Researcher: The target is a copper chaperone from Agromyces atrinae: MTERPTLPMASGGGCACCATDSASTPATTTDAAVATTVGVTGMTCENCVKHVTEELEGIAGVEGVDIELVVGGTSTVTIASADVISEGDIAAAIAEAGYEVAPV

The starting nanobody, numbered sequentially along its chain, is: QVQLVESGGGLVQAGGSLRLSCAASGSISDILNTGWYRQAPGKQRELVATINSRGAIGYADSVKGRFTISRDNAKNTVYLQMNSLKPEDTAVYYCRHRAWDGYIAVNYWGQGTQVTVSS

Predicted structure:
Amino acid sequence: MTERPTLPMASGGGCACCATDSASTPATTTDAAVATTVGVTGMTCENCVKHVTEELEGIAGVEGVDIELVVGGTSTVTIASADVISEGDIAAAIAEAGYEVAPV
Amino acid sequence: QVQLVESGGGLVQAGGSLRLSCAASGSISDILNTGWYRQAPGKQRELVATINSRGAIGYADSVKGRFTISRDNAKNTVYLQMNSLKPEDTAVYYCRHRAWDGYIAVNYWGQGTQVTVSS
């Protein structure tokens, strides 16, 4: 049985690996001294993701933020930083963007 | 394509100082933050310092009080002043800009500059 995995290879053409890349693109977080993961509810679009990212990257020491958007659920936010970021600062930044922290 | 270029690395005696510079060869708009990273042979690349668009700064514990990150917006250049250098600071130092490309934040990396601290 030899089925060509063209389509099953996650769009075996040029973007097969890209289908999981945003979820598997934690690149900046592997270089950081600290990586913090929080859940965020209420995000519905790319502009929401941009606002949350801007508020979190406004915190001193944050090197990058990666967000896996889940519309209608809990989006996963990974914060890479030079040092530990207080949960209060994270929650305040997310609230400033207009959303709520949730358990992951 | 945008390319970051680091300069200012070299060989220095322990206790000495170096200043690294990071300049972009093209235009990068909507920068979220800039970071300096380093990678010693056989180790993972680690964050050293960050400065964001709001001017807030963060340092790794291993360099606090010795390294200072700064930005010159007129020259569009980010600096890392490294004082009281130790042999364990020996590494290739990389500059990274994180910036918006539409609604996606992307990273631009430099090629690295070698810093060697001899005892």

Modeller: All structures and binding effects here are inferred by computation, not observed.

Researcher: Would the Y103→N variant, in CDR3, bind the target weaker than the starting design, or stronger?

Modeller: Stronger, most likely, so it becomes the incumbent. Binder Y103 rests against target E46, whereas the smaller asparagine only grazes E46, N47 and K50. Binder R45 also stops packing against target D31. These contacts don't explain the gain.

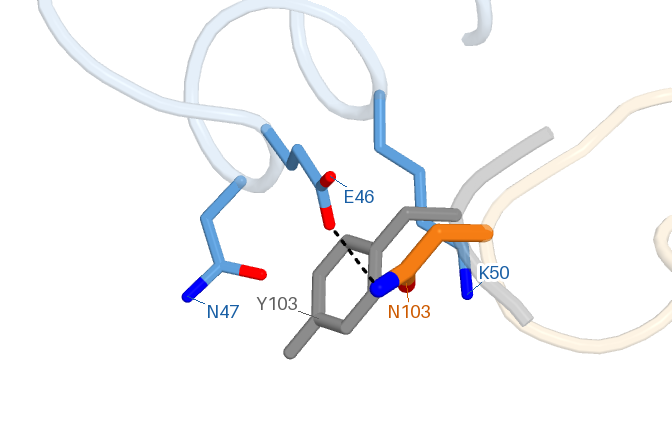
Y103→N, with the old side chain gray, the new one orange, and target E46, N47 and K50 blue. The close-ups each come from a single predicted structure, whose polar contacts are dashed; a bond that most other predictions lack is treated as absent in the text.

Researcher: Would N107→H, also in CDR3, tighten or loosen the grip on the target?

Modeller: Loosen it greatly, by prediction, so N107 stays. The asparagine has no consistent target contact here, and the histidine variant cannot be placed reliably, leaving the cause unclear.

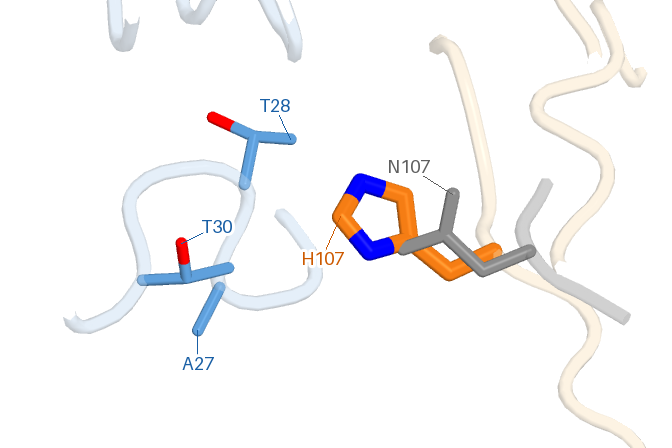
N107→H beside target A27, T28 and T30.

Researcher: Is this a worse binder than the incumbent after I57→M in CDR2?

Modeller: No, it is predicted to bind about the same, and I57 stays. Either side chain merely brushes target loop residues A60 and G61. Binder R45 and T50 gain packing against target D31 and E63 respectively, without evident benefit.

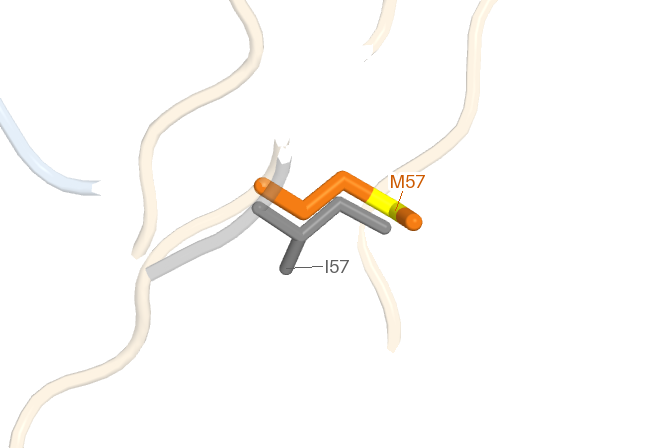
I57→M, with no target residue close enough to draw.

Researcher: Should I expect N52→R in CDR2 to boost binding?

Modeller: No, expect a steep decline; the incumbent stands. Binder N52 hydrogen-bonds to the backbone of target E57 and G58, and with arginine no dependable pose emerges. A short amide probably fits this helix end better than a long, charged side chain.

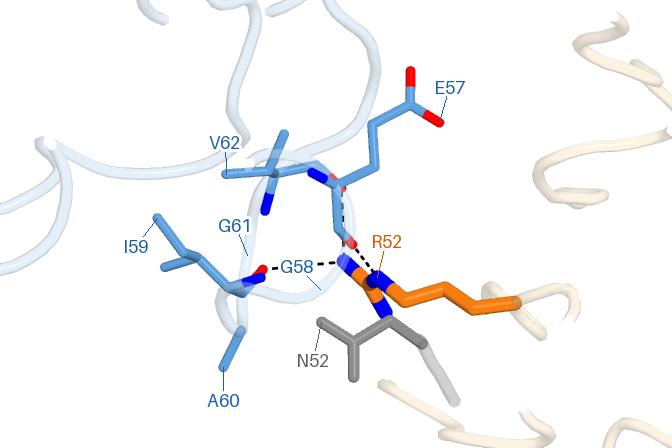
N52→R beside target residues E57 through V62.

Researcher: Would the CDR3 variant with R96→I and R98→T bind weaker than the incumbent, or stronger?

Modeller: Much weaker, most likely, so both arginines stay. Binder R96 hydrogen-bonds to the backbone of target E63. Binder R98 forms a salt bridge with target E57, lies against G64 and hydrogen-bonds to the V65 backbone. The variant has no convincing placement, plausibly because neither replacement offers arginine's reach or charge, but their effects can't be separated.

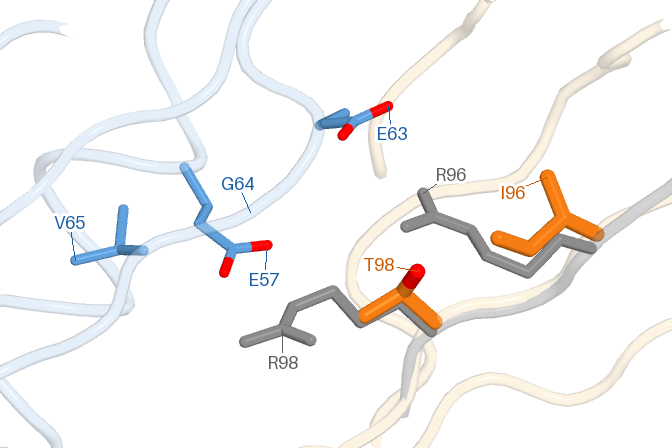
R96→I and R98→T laid onto the earlier pose, with target E57, E63, G64 and V65.

Researcher: Would R54→I in CDR2, together with R96→T, tighten or loosen the grip?

Modeller: Loosen it sharply, the predictions say, and neither is kept. Binder R54 pairs with target E55 and sits against G58, while binder R96 holds the target's E63 backbone. Removing two positive charges facing an acidic surface may be why the pose becomes uncertain.

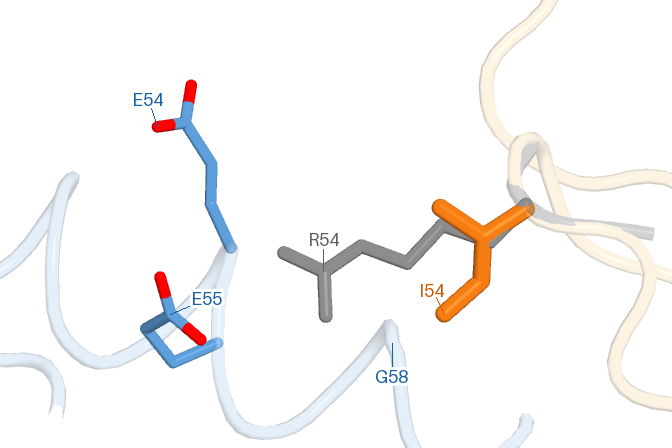
R54→I laid onto the earlier pose, with target E54, E55 and G58.

Researcher: Is the binder worse than the incumbent after I57→L?

Modeller: Yes, it is predicted to bind worse, so isoleucine remains. Leucine skims target A60 and G61 just as isoleucine does, and the contacts offer no explanation.

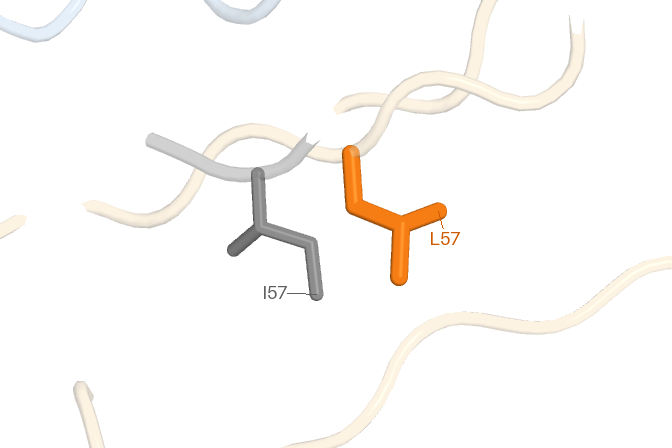
I57→L, with no target residue near enough to show.

Researcher: Should I expect G58→L in CDR2 to boost binding?

Modeller: No, expect a large decline, and the mutation is dropped. Binder G58 makes only glancing contact with target G61 and A82. The leucine variant has no trustworthy pose, so the reason is uncertain.

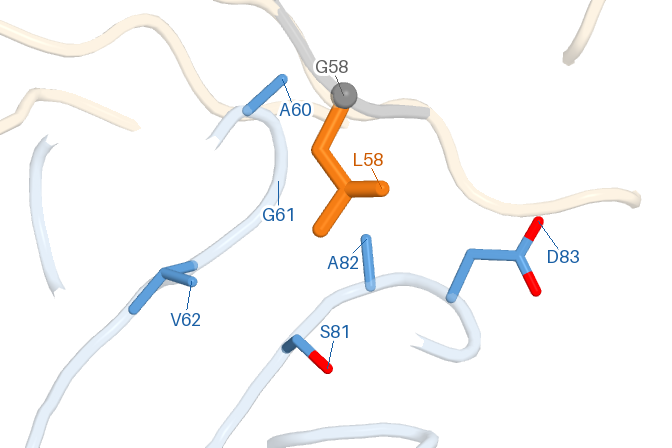
Binder G58→L laid onto the earlier pose, near target G61, A82 and D83.

Researcher: Would the R54→H variant bind weaker than the incumbent, or stronger?

Modeller: Weaker, most likely, so R54 stays. Histidine is shorter and mostly uncharged, so it probably cannot sustain the salt bridge to target E55, though there is no reliable pose to confirm that.

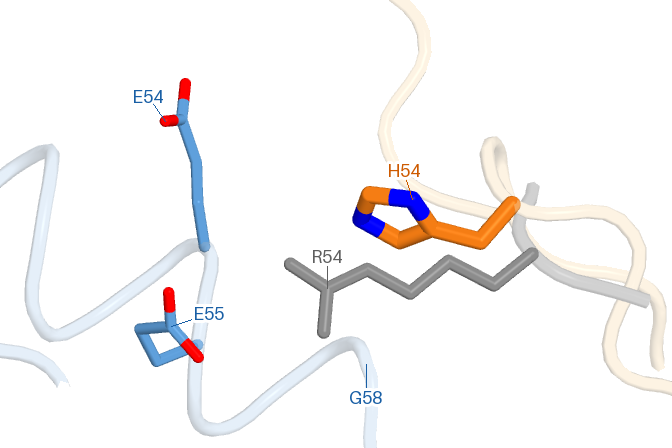
R54→H beside target E54, E55 and G58.

Researcher: Would S53→K and G58→Y in CDR2, with G102→W and N103→Y in CDR3, tighten or loosen the grip?

Modeller: Tighten it, as modelled, and all four enter the incumbent. Binder S53 has no regular partner, whereas K53 forms a salt bridge with target E54. Binder Y58 lies against target G61, A82 and D83, so bulk alone seems not to explain leucine's result there. Binder W102 gives up glycine's backbone hydrogen bond to target K50 and only grazes that residue. The restored Y103 packs against target E46 and hydrogen-bonds to N47.

The pose also shifts. Binder N52 and R54 gain packing against target G58 and E55 respectively, while binder N33 loses its packing against target E63. Target D83 loses a salt bridge with binder K64, but also the nearby like charge of binder D61. No single mutation can take the credit, especially as asparagine beats tyrosine at 103 in the starting design.

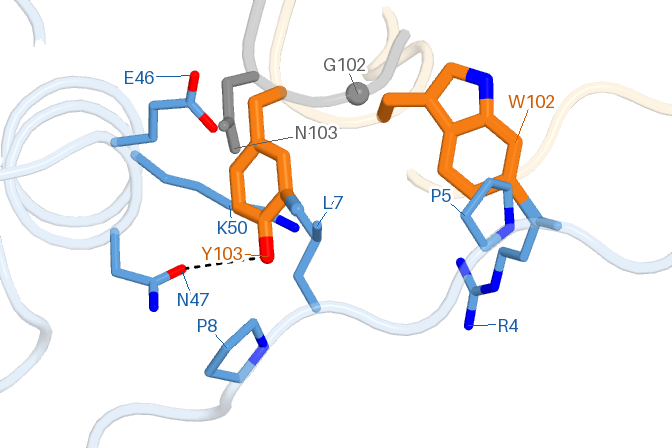
N103→Y and G102→W, with the old binder laid onto the new pose, near target residues including E46, N47 and K50.

Researcher: Is the binder worse than this incumbent after I57→V?

Modeller: No, its predicted binding is about the same, and I57 stays. Both side chains scarcely reach target A60, which may be why trimming a carbon matters little. Binder R54 loses its packing against target E55 at no apparent cost.

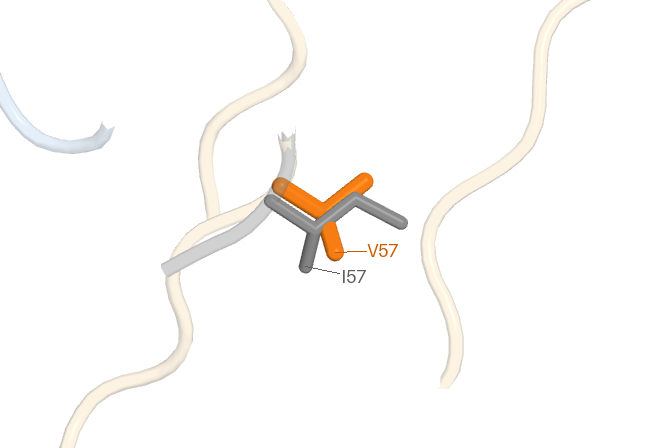
I57→V, with no target residue within drawing range.

Researcher: Should I expect T50→I in CDR2, combined with N107→H, to boost binding?

Modeller: Yes, a boost is likely, and both carry forward. Binder T50 only brushes target G61, whereas the larger, nonpolar I50 packs against E63. In the incumbent, binder N107 now hydrogen-bonds to target T28; H107 bonds to that residue's backbone and rests against T28 and T29. The earlier, much poorer result for N107→H suggests that it depends on context, perhaps the shifted pose or I50, but neither mutation is isolated here.

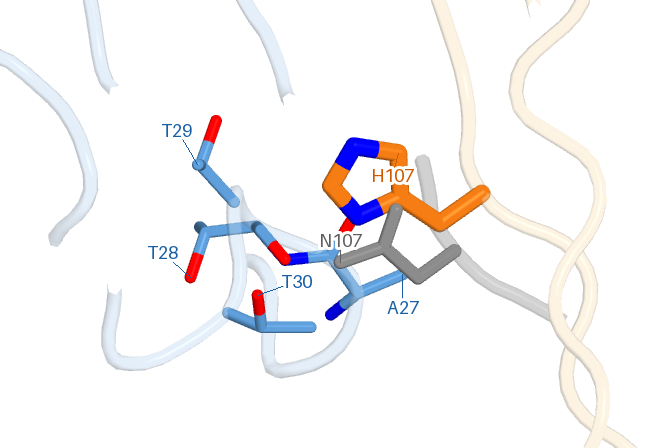
N107→H beside target A27, T28, T29 and T30.

Researcher: Would the A105→P variant, in CDR3, bind weaker than the incumbent, or stronger?

Modeller: Stronger, most likely, making it the new incumbent. Binder A105 has no lasting target contact, while proline nestles against target P26. That nonpolar contact probably helps, and proline may also stiffen the loop in a useful shape.

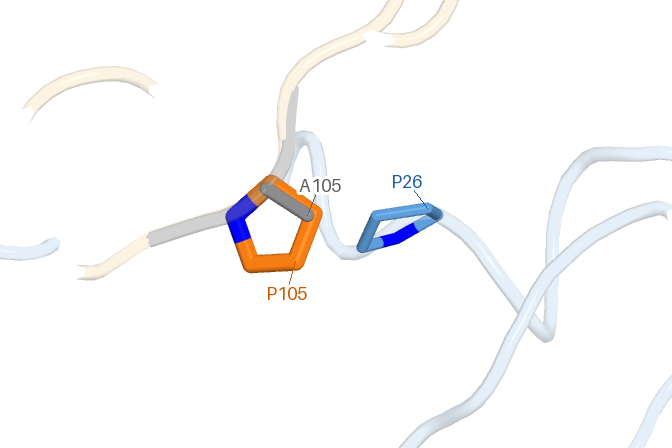
A105→P beside target P26.

Researcher: Would W100→Q in CDR3 tighten or loosen the grip?

Modeller: Loosen it severely, by prediction, so W100 stays. The tryptophan covers target helix residues K50, T53 and E54 and hydrogen-bonds to E54. With glutamine, the binder finds no clear placement. An amide can donate a hydrogen bond, but presumably cannot replace the broad ring surface.

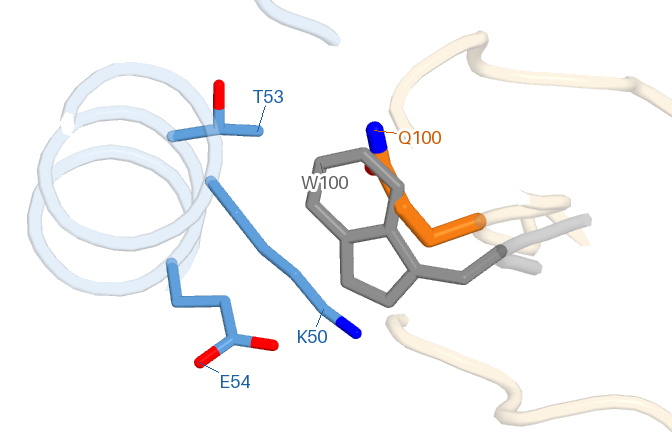
W100→Q laid onto the earlier pose, with target K50, T53 and E54.

Researcher: Is the binder worse than the incumbent after R98→K and I104→S in CDR3?

Modeller: Yes, it is predicted to bind far worse, and neither is kept. The pose shifts, and binder K98 still touches target G64 but lacks arginine's salt bridge and packing with E57 and its hydrogen bond to V65. This suggests that charge alone cannot replace arginine's forked tip. Neither residue at binder position 104 steadily contacts the target, though serine could contribute by altering the loop.

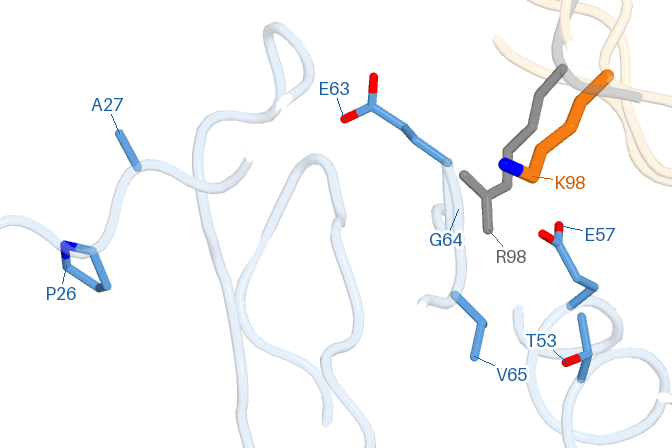
R98→K near target residues including E57, G64 and V65.

Researcher: Should I expect Y58→E, R98→K, I104→L and P105→A together to boost binding?

Modeller: No, expect a large decline; the incumbent stands. The variant has no credible pose. It removes the rings that meet target G61, A82, D83 and P26, along with the arginine linking target E57 and V65, while binder I104 has no steady contact to lose. Glutamate might also repel target D83, but the blame can't be apportioned.

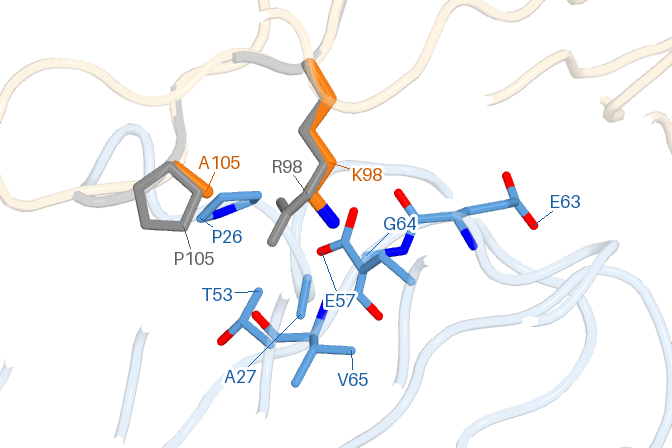
R98→K and P105→A laid onto the earlier pose, near target P26, E57, G64 and V65.

Researcher: Which design is best overall?

Modeller: The incumbent carrying T50→I, S53→K, G58→Y, G102→W, A105→P and N107→H, with position 103 back to tyrosine. It is predicted to bind far better than the start, with a confidently modelled interface.

Its sequence is: QVQLVESGGGLVQAGGSLRLSCAASGSISDILNTGWYRQAPGKQRELVAIINKRGAIYYADSVKGRFTISRDNAKNTVYLQMNSLKPEDTAVYYCRHRAWDWYIPVHYWGQGTQVTVSS

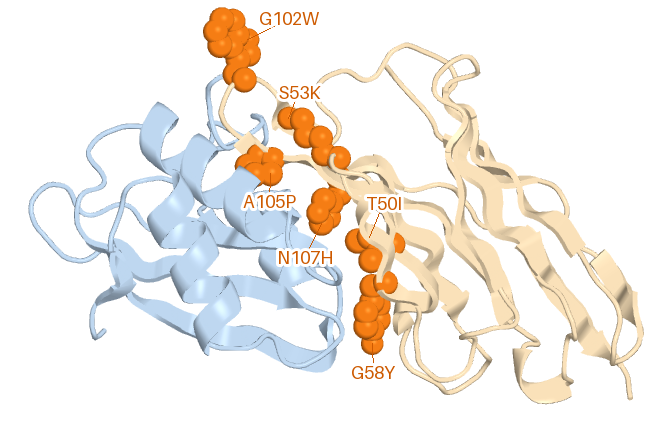
The final complex, with the target pale blue, the binder pale orange and side chains that differ from the start as orange spheres.

Researcher: What does this target want from a binder?

Modeller: The predictions favor long, positive side chains facing its acidic helix: binder K53, R54 and R98 against target E54, E55 and E57 respectively. They favor hydrogen bonds to the target backbone from binder N33, N52, R96 and R98, with binder Y37, L47 and I50 packed around target E63. They also favor rings for packing, most clearly binder W100 and P105, while Y58, Y103 and H107 appear in gains only alongside other mutations.

They argue against replacing the interface arginines, lengthening binder N52 to arginine or trading W100 for glutamine. Binder position 57 gains nothing from the aliphatic swaps tried, and leucine at 57 or 58 is best avoided.